Side-chain edits in a minibinder against a GAF domain-containing protein

The starting design is a 68-residue, three-helix minibinder set against a GAF domain-containing protein from Limnoglobus roseus.

Target: MHTPPDAARDQLEAVLDRDGVRPALAFLNGTSGHRFSALFSFAADHTRNLYFYDRQNPDVAEGADHPIELTYCVYVREEGGPFLLADATVDERVMLHAAQFRVQSYCGVPLLSPTGQVVGTLCHYDVEPVEVRPEALALMLHFADLLARRGGCW

Starting design: MNEDEEHDFILGKFNKKEQKALRKQFNKEFGEKTRNQSDSMIEFFEILLNFLKKYSKLKGSEEFKKLL

Backbone model:
């Protein structure tokens, strides 16, 4: 059994409306192969963790803040669009970046303010190489759009 | 120059083959520590930056050539 993209979008929105952002993030995590999912805001030169989900430790709700330059989120901010990294060990864009020694895969999309500024990231990531499926990426973009339209979730 | 700019400057002195060799060497010298899931990314960046500074000074030496 599988969830078609339209049904998954409707279910994600229903979880967001009924249960809030972190339960919706956990639902989104289940559509991806990555262990971790998070929402970060940009605060000066740091990421500030807004929401965190670890499928192996789902009760741990608090993630960590990091200098943005030490995270792959820097590429989402610089490019203003998705940054997809399936395997840090072979991707020359991140050779000897500090994050590559802890995070081997990353899929990040920008979170936009009501005025269209990139103010954070929604991401999946893992300590192992993982490729994001197109339907999971589409659902990430949909979630980011839902958050942007609703304002104040961060 | 801040430390992130310094990191990028030093890394740019190495070609891609050298960078791949340095990545393998870093994992050899610091693999267990870098795989520890501590929250201190700043600590790991400082270790990486100091490693790159060390090998930038060793560029051209026999020790460095053995990595290639």
């Amino acid at each position: 059994m599988h969830t078609p993209p339209d049904a998954a979008r409707d279910q994600l929105e229903a979880v967001l409306d009924r249960d809030g952002v972190r339960p919706a993030l956990a639902f989104l995590n289940g559509t991806s192969g990555h262990r971790f999912s998070a929402l970060f805001s940009f605060a000066a030169d740091h990421t500030r963790n807004l929401y965190f989900y670890d499928r192996q430790n789902p009760d741990v709700a608090e993630g960590a803040d990091h200098p943005i330059e030490l995270t792959y989120c820097v590429y989402v901010r610089e490019e203003g669009g998705p940054f997809l990294l399936a395997d840090a060990t072979v991707d020359e864009r991140v050779m000897l970046h500090a994050a590559q020694f802890r995070v081997q895969s990353y899929c990040g999309v920008p979170l936009l303010s009501p005025t269209g500024q990139v103010v954070g990231t929604l991401c999946h990531y893992d300590v192992e190489p993982v490729e994001v499926r197109p339907e999971a990426l589409a659902l990430m973009l949909h979630f980011a759009d839902l958050l942007a339209r609703r304002g104040g979730c961060w | 120059m801040n430390e992130d700019e310094e990191h990028d400057f030093i890394l740019g002195k190495f070609n891609k083959k050298e960078q791949k060799a340095l990545r393998k060497q870093f994992n050899k010298e610091f693999g267990e520590k870098t795989r520890n899931q501590s929250d201190s990314m700043i600590e790991f960046f400082e270790i990486l930056l100091n490693f790159l500074k060390k090998y930038s000074k060793l560029k051209g030496s026999e020790e460095f050539k053995k990595l290639l």

Binder helix 1 touches the target's Glu69 and Leu96. Helix 2 runs past Glu92, Met95 and Phe101, while helix 3 lays hydrophobic side chains on Leu70, Leu96 and Ala98. Residues numbered above 60 in this text are the target's, and the rest are the binder's unless stated. All structures and outcomes are computed predictions, untested by experiment.

1. Q: Loop residue Asp39 grazes the target's Arg102, and Leu52 in helix 3 grazes Leu96. What does D39M + L52K do? A: The pair is disfavored by the calculation. No reliable pose emerges, so contacts cannot explain why.

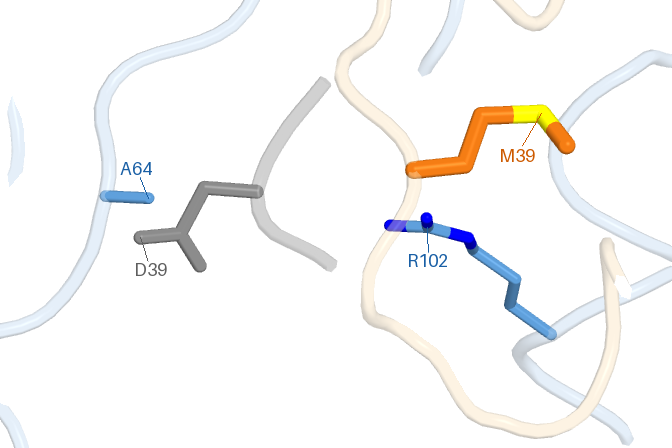
D39M near target Ala64 and Arg102, overlaid on the earlier pose, with the old side chain gray, the new orange and target residues blue. Each close-up shows one of several predicted models, with close polar atoms joined by dashes; the text counts only contacts that most of the models share.

2. Q: Asp4 in helix 1 lies against the target's Glu69. How does D4Y fare? A: It is a far better predicted binder and becomes the working design. Tyr4 keeps Glu69 and reaches Leu70, probably replacing repulsion between acids with useful nonpolar contact.

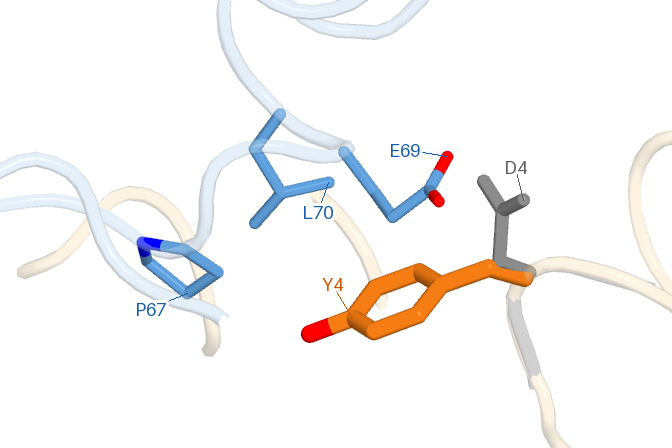
D4Y beside target Pro67, Glu69 and Leu70.

3. Q: Tyr4 covers Glu69 and Leu70, and Phe26 in helix 2 meets Phe101. What about Y4K + F26V? A: It underperforms in silico. Lys4 touches Glu69 but misses Leu70, while Val26 still meets Phe101. Losing either aromatic ring could be responsible.

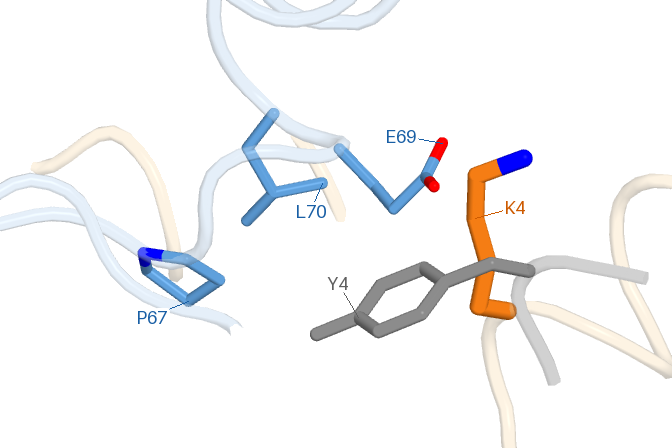
Y4K beside target Pro67, Glu69 and Leu70.

4. Q: Gln37, in the loop before helix 3, brushes Arg102. What follows from Q37W? A: The calculation strongly disfavors it. Trp37 makes a backbone hydrogen bond to Arg102, and other contacts appear, leaving the drop unexplained. Perhaps the loop accommodates a bulky ring poorly.

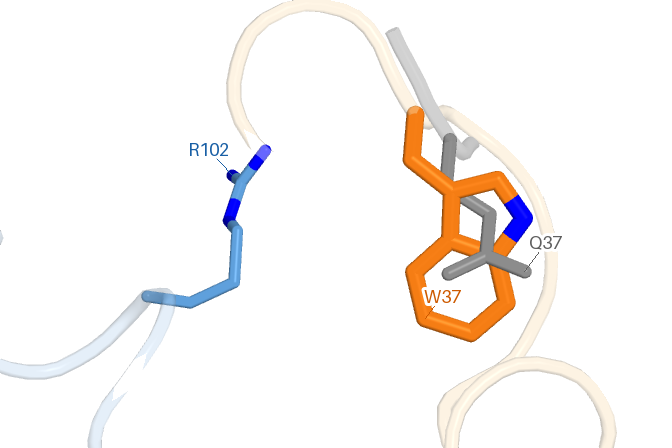
Q37W near target Arg102.

5. Q: Arg23 in helix 2 hydrogen-bonds to Gln100 and touches Thr89, Met95, Leu96 and Phe101. Leu48 in helix 3 rests on Leu96, Ala98 and Phe101. How does R23F + L48Y compare? A: It is a far poorer predicted binder. Phe23 retains only packing against Gln100 and Phe101, while Tyr48 adds a hydrogen bond to the Leu96 backbone. Lost arginine contacts or crowding at position 48 may be the cost.

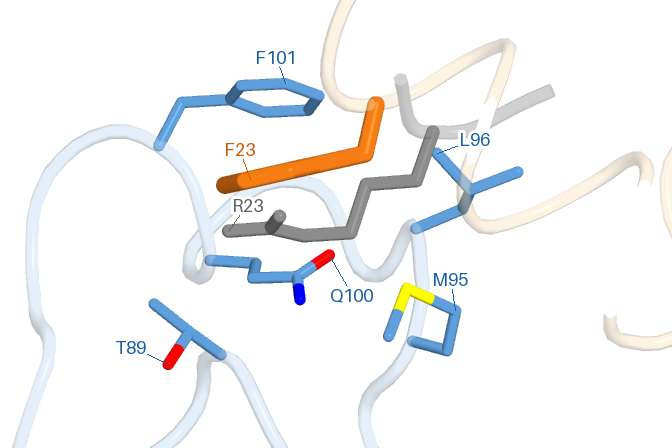
R23F among target Thr89, Met95, Leu96, Gln100 and Phe101.

6. Q: Arg23 spans that same patch, sharing Phe101 with Phe26. What happens with R23M + F26V? A: In silico, it underperforms badly. Met23 touches only Phe101, and Val26 has no lasting target contact. Trimming both side chains probably leaves helix 2 poorly supported.

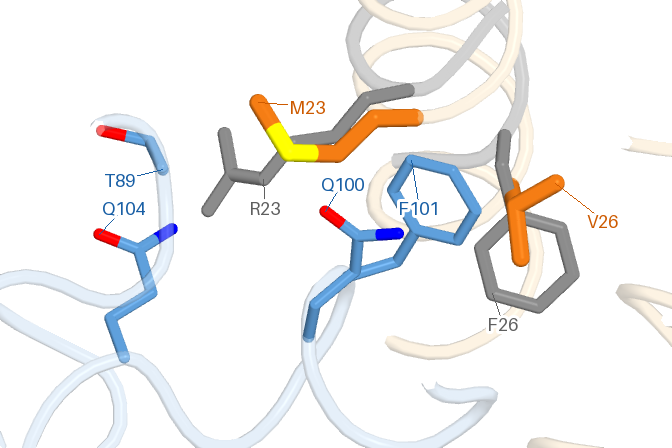
R23M + F26V near target Thr89, Gln100 and Phe101, with the old binder overlaid on the new pose.

7. Q: Met41 in helix 3 sits among His66, Leu70, Ala98 and Arg102. What does M41E do? A: The prediction hardly moves, and Met41 stays. Glu41 keeps His66 and Leu70, and its new hydrogen bond to His66 may offset the lost packing.

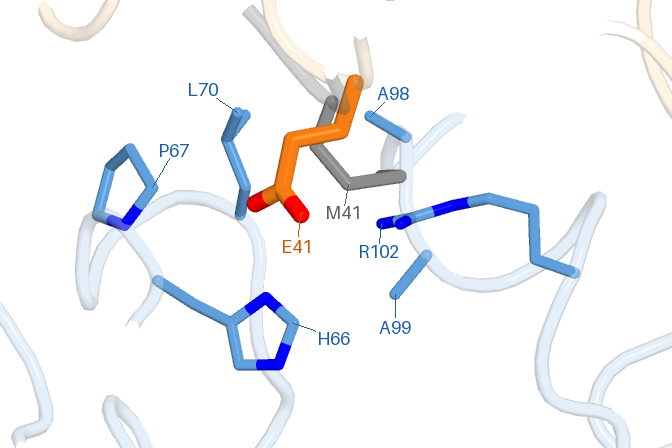
M41E among target His66, Leu70, Ala98 and Arg102.

8. Q: Leu11 in helix 1 touches Leu96, and Phe45 in helix 3 touches Leu70. How does L11R + F45W fare? A: It is heavily disfavored by the calculation. Arg11 hydrogen-bonds to Tyr75 and the Met95 backbone, and Trp45 adds Ala98. Met41, however, loses Ala98 and Arg102, suggesting that the added bulk displaces existing packing.

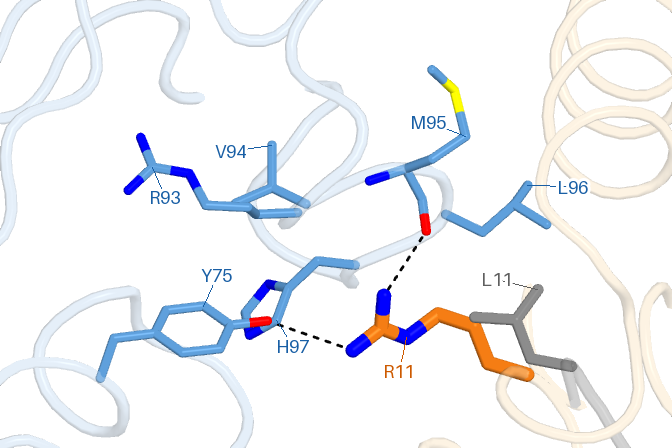
L11R near target Tyr75, Met95 and Leu96.

9. Q: Gln37 skims Arg102, while Phe44 in helix 3 contacts Ala98 and Phe101. What about Q37E + F44I? A: It outperforms by a wide margin in silico and becomes the working design. Ile44 settles against Arg102, Glu37 lightly touches Arg102 and Val127, and Arg23 gains a hydrogen bond to the Thr89 backbone. A smaller residue at 44 or an acid near arginine could help, but this round cannot separate them.

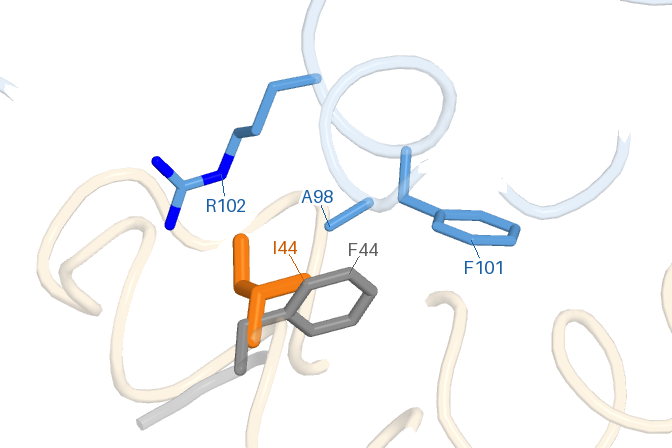
F44I beside target Ala98, Phe101 and Arg102.

10. Q: Tyr4 leans on Glu69 and Leu70, and Ile44 on Arg102. What comes of Y4F + I44V? A: Predicted binding is about level, and neither edit is kept. Phe4 holds the same partners, suggesting the hydroxyl is dispensable, while Val44 only grazes Ala98 and Arg102.

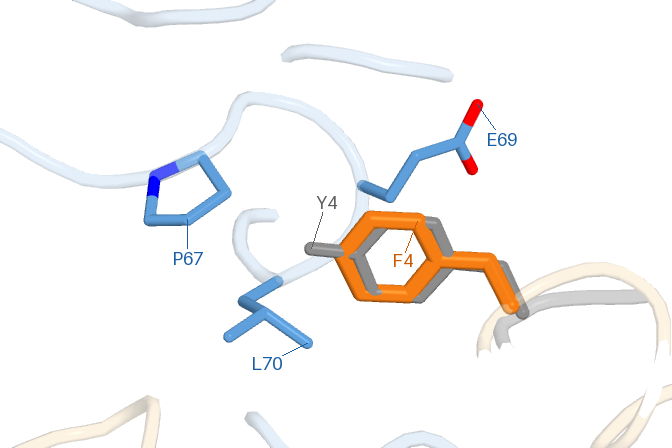
Y4F beside target Pro67, Glu69 and Leu70.

11. Q: Leu11 touches Leu96, and Asp39 now makes a backbone hydrogen bond to Arg102. How does L11K + D39V compare? A: The calculation favors it, and both edits join the working design. Lys11 keeps Leu96 and hydrogen-bonds to the Met95 backbone, while Val39 preserves the bond to Arg102. Lysine's nonpolar stem and polar tip plausibly suit this spot, though either edit could supply the gain.

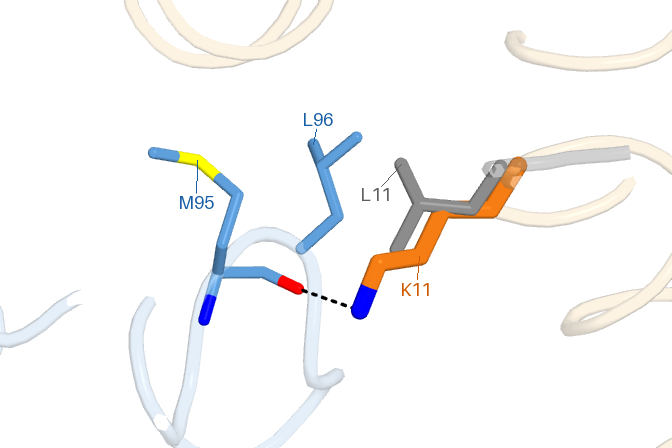
L11K beside target Met95 and Leu96.

12. Q: Arg23 now bonds to the Thr89 backbone and lies along Met95, Gln100 and Phe101. What does R23M do alone? A: The result is roughly a tie in silico, so Arg23 remains. Met23 touches all those residues without the hydrogen bond, suggesting that a long, flexible chain does much of the work.

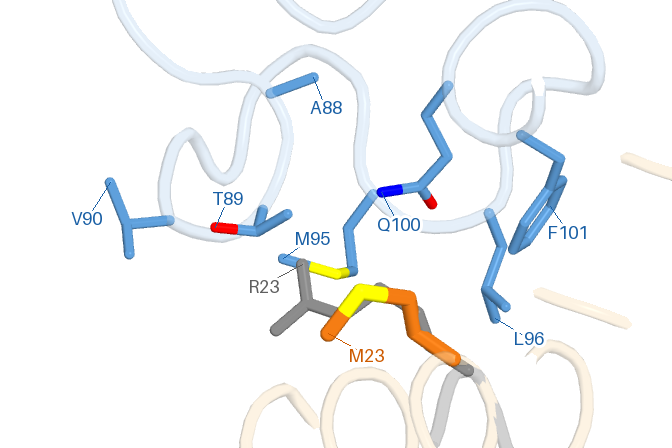
R23M among target Thr89, Met95, Gln100 and Phe101.

13. Q: Lys16 in helix 2 forms a salt bridge with Glu92, and Met41 contacts His66, Leu70, Ala98, Ala99 and Arg102. What about K16N + M41D? A: This is a poorer predicted binder. Asn16 hydrogen-bonds to Glu92, while Asp41 bonds to His66 and pairs with Arg102. These polar links may not repay the loss of methionine's packing or lysine's charge.

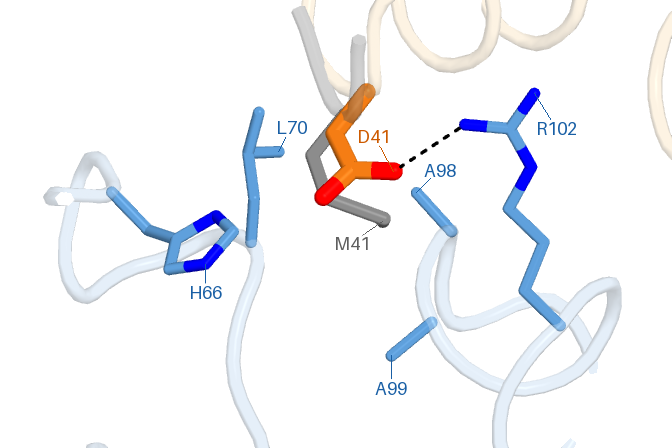
M41D among target His66, Leu70, Ala98, Ala99 and Arg102.

14. Q: Lys16 pairs with Glu92, and Phe26 meets Phe101. How does K16F + F26Y fare? A: The calculation has no clear preference, and the working design stands. Tyr26 keeps Phe101, and Phe16 spreads over Asp91, Glu92 and Met95. That packing may compensate for the salt bridges lost at positions 16 and 20.

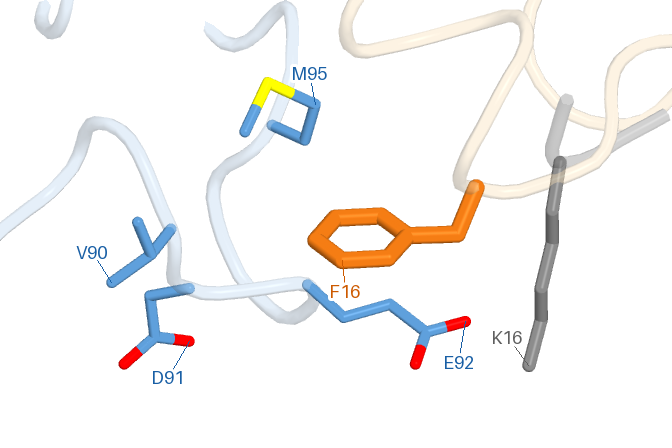
K16F near target Asp91, Glu92 and Met95.

15. Q: Arg23 links Thr89 with Met95, Gln100 and Phe101, and Val39 has its backbone bond to Arg102. What follows from R23M + V39E? A: Little changes in silico, and neither edit is carried forward. Met23 packs as in round 12, and Glu39 keeps the bond, probably because it needs no particular side chain.

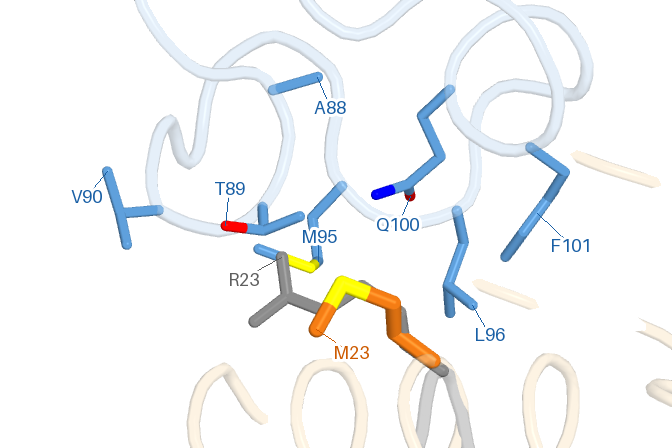
R23M beside target Thr89, Met95, Gln100 and Phe101.

16. Q: The binder's Glu37 now forms a salt bridge with the target's Arg35. What does E37D do? A: Predicted binding is much the same, and Glu37 stays. The shorter Asp37 loses the bridge and merely brushes Arg102, so that bridge probably contributes little.

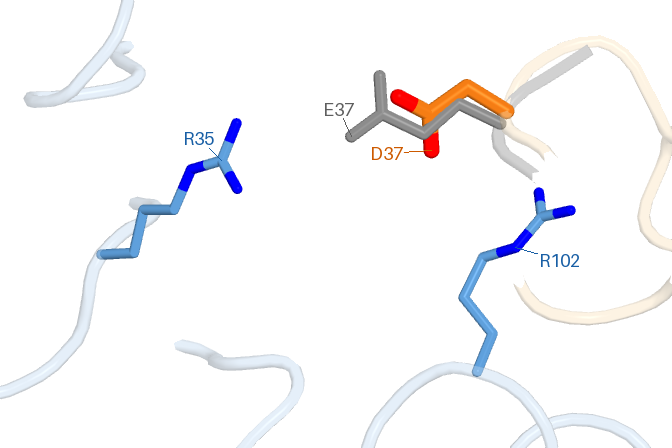
E37D near target Arg35 and Arg102.

The best design overall comes from round 11. It carries D4Y + L11K + Q37E + D39V + F44I and is a far better predicted binder than the start.

Final design: MNEYEEHDFIKGKFNKKEQKALRKQFNKEFGEKTRNESVSMIEIFEILLNFLKKYSKLKGSEEFKKLL

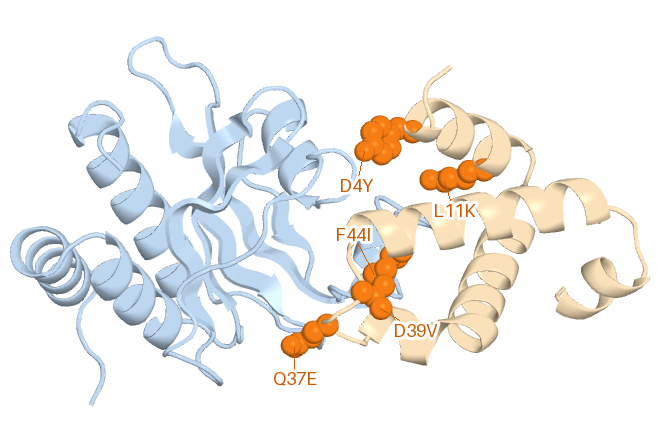
The final complex, with the target pale blue, the binder pale orange and side chains that differ from the start as orange spheres.

Against this target, the predictions favor nonpolar coverage of Leu70, Leu96, Ala98 and Phe101, supplied by the binder's Phe26, Met41, Phe45 and Leu48 and an aromatic ring at position 4. Long side chains suit the patch around Met95: lysine at 11, and arginine or methionine at 23. Near Arg102, the favored combination is a compact branched residue at 44, an acid at 37 and backbone hydrogen bonds from the binder's loop. Lys16 and Lys20 complement Glu92, though their salt bridges appear replaceable.

The predictions argue against aspartate at 4 and tryptophan at 37. Valine at 26, aspartate at 41, phenylalanine at 23 and larger rings at 45 or 48 also warrant caution, although each is disfavored alongside another edit and never tested alone.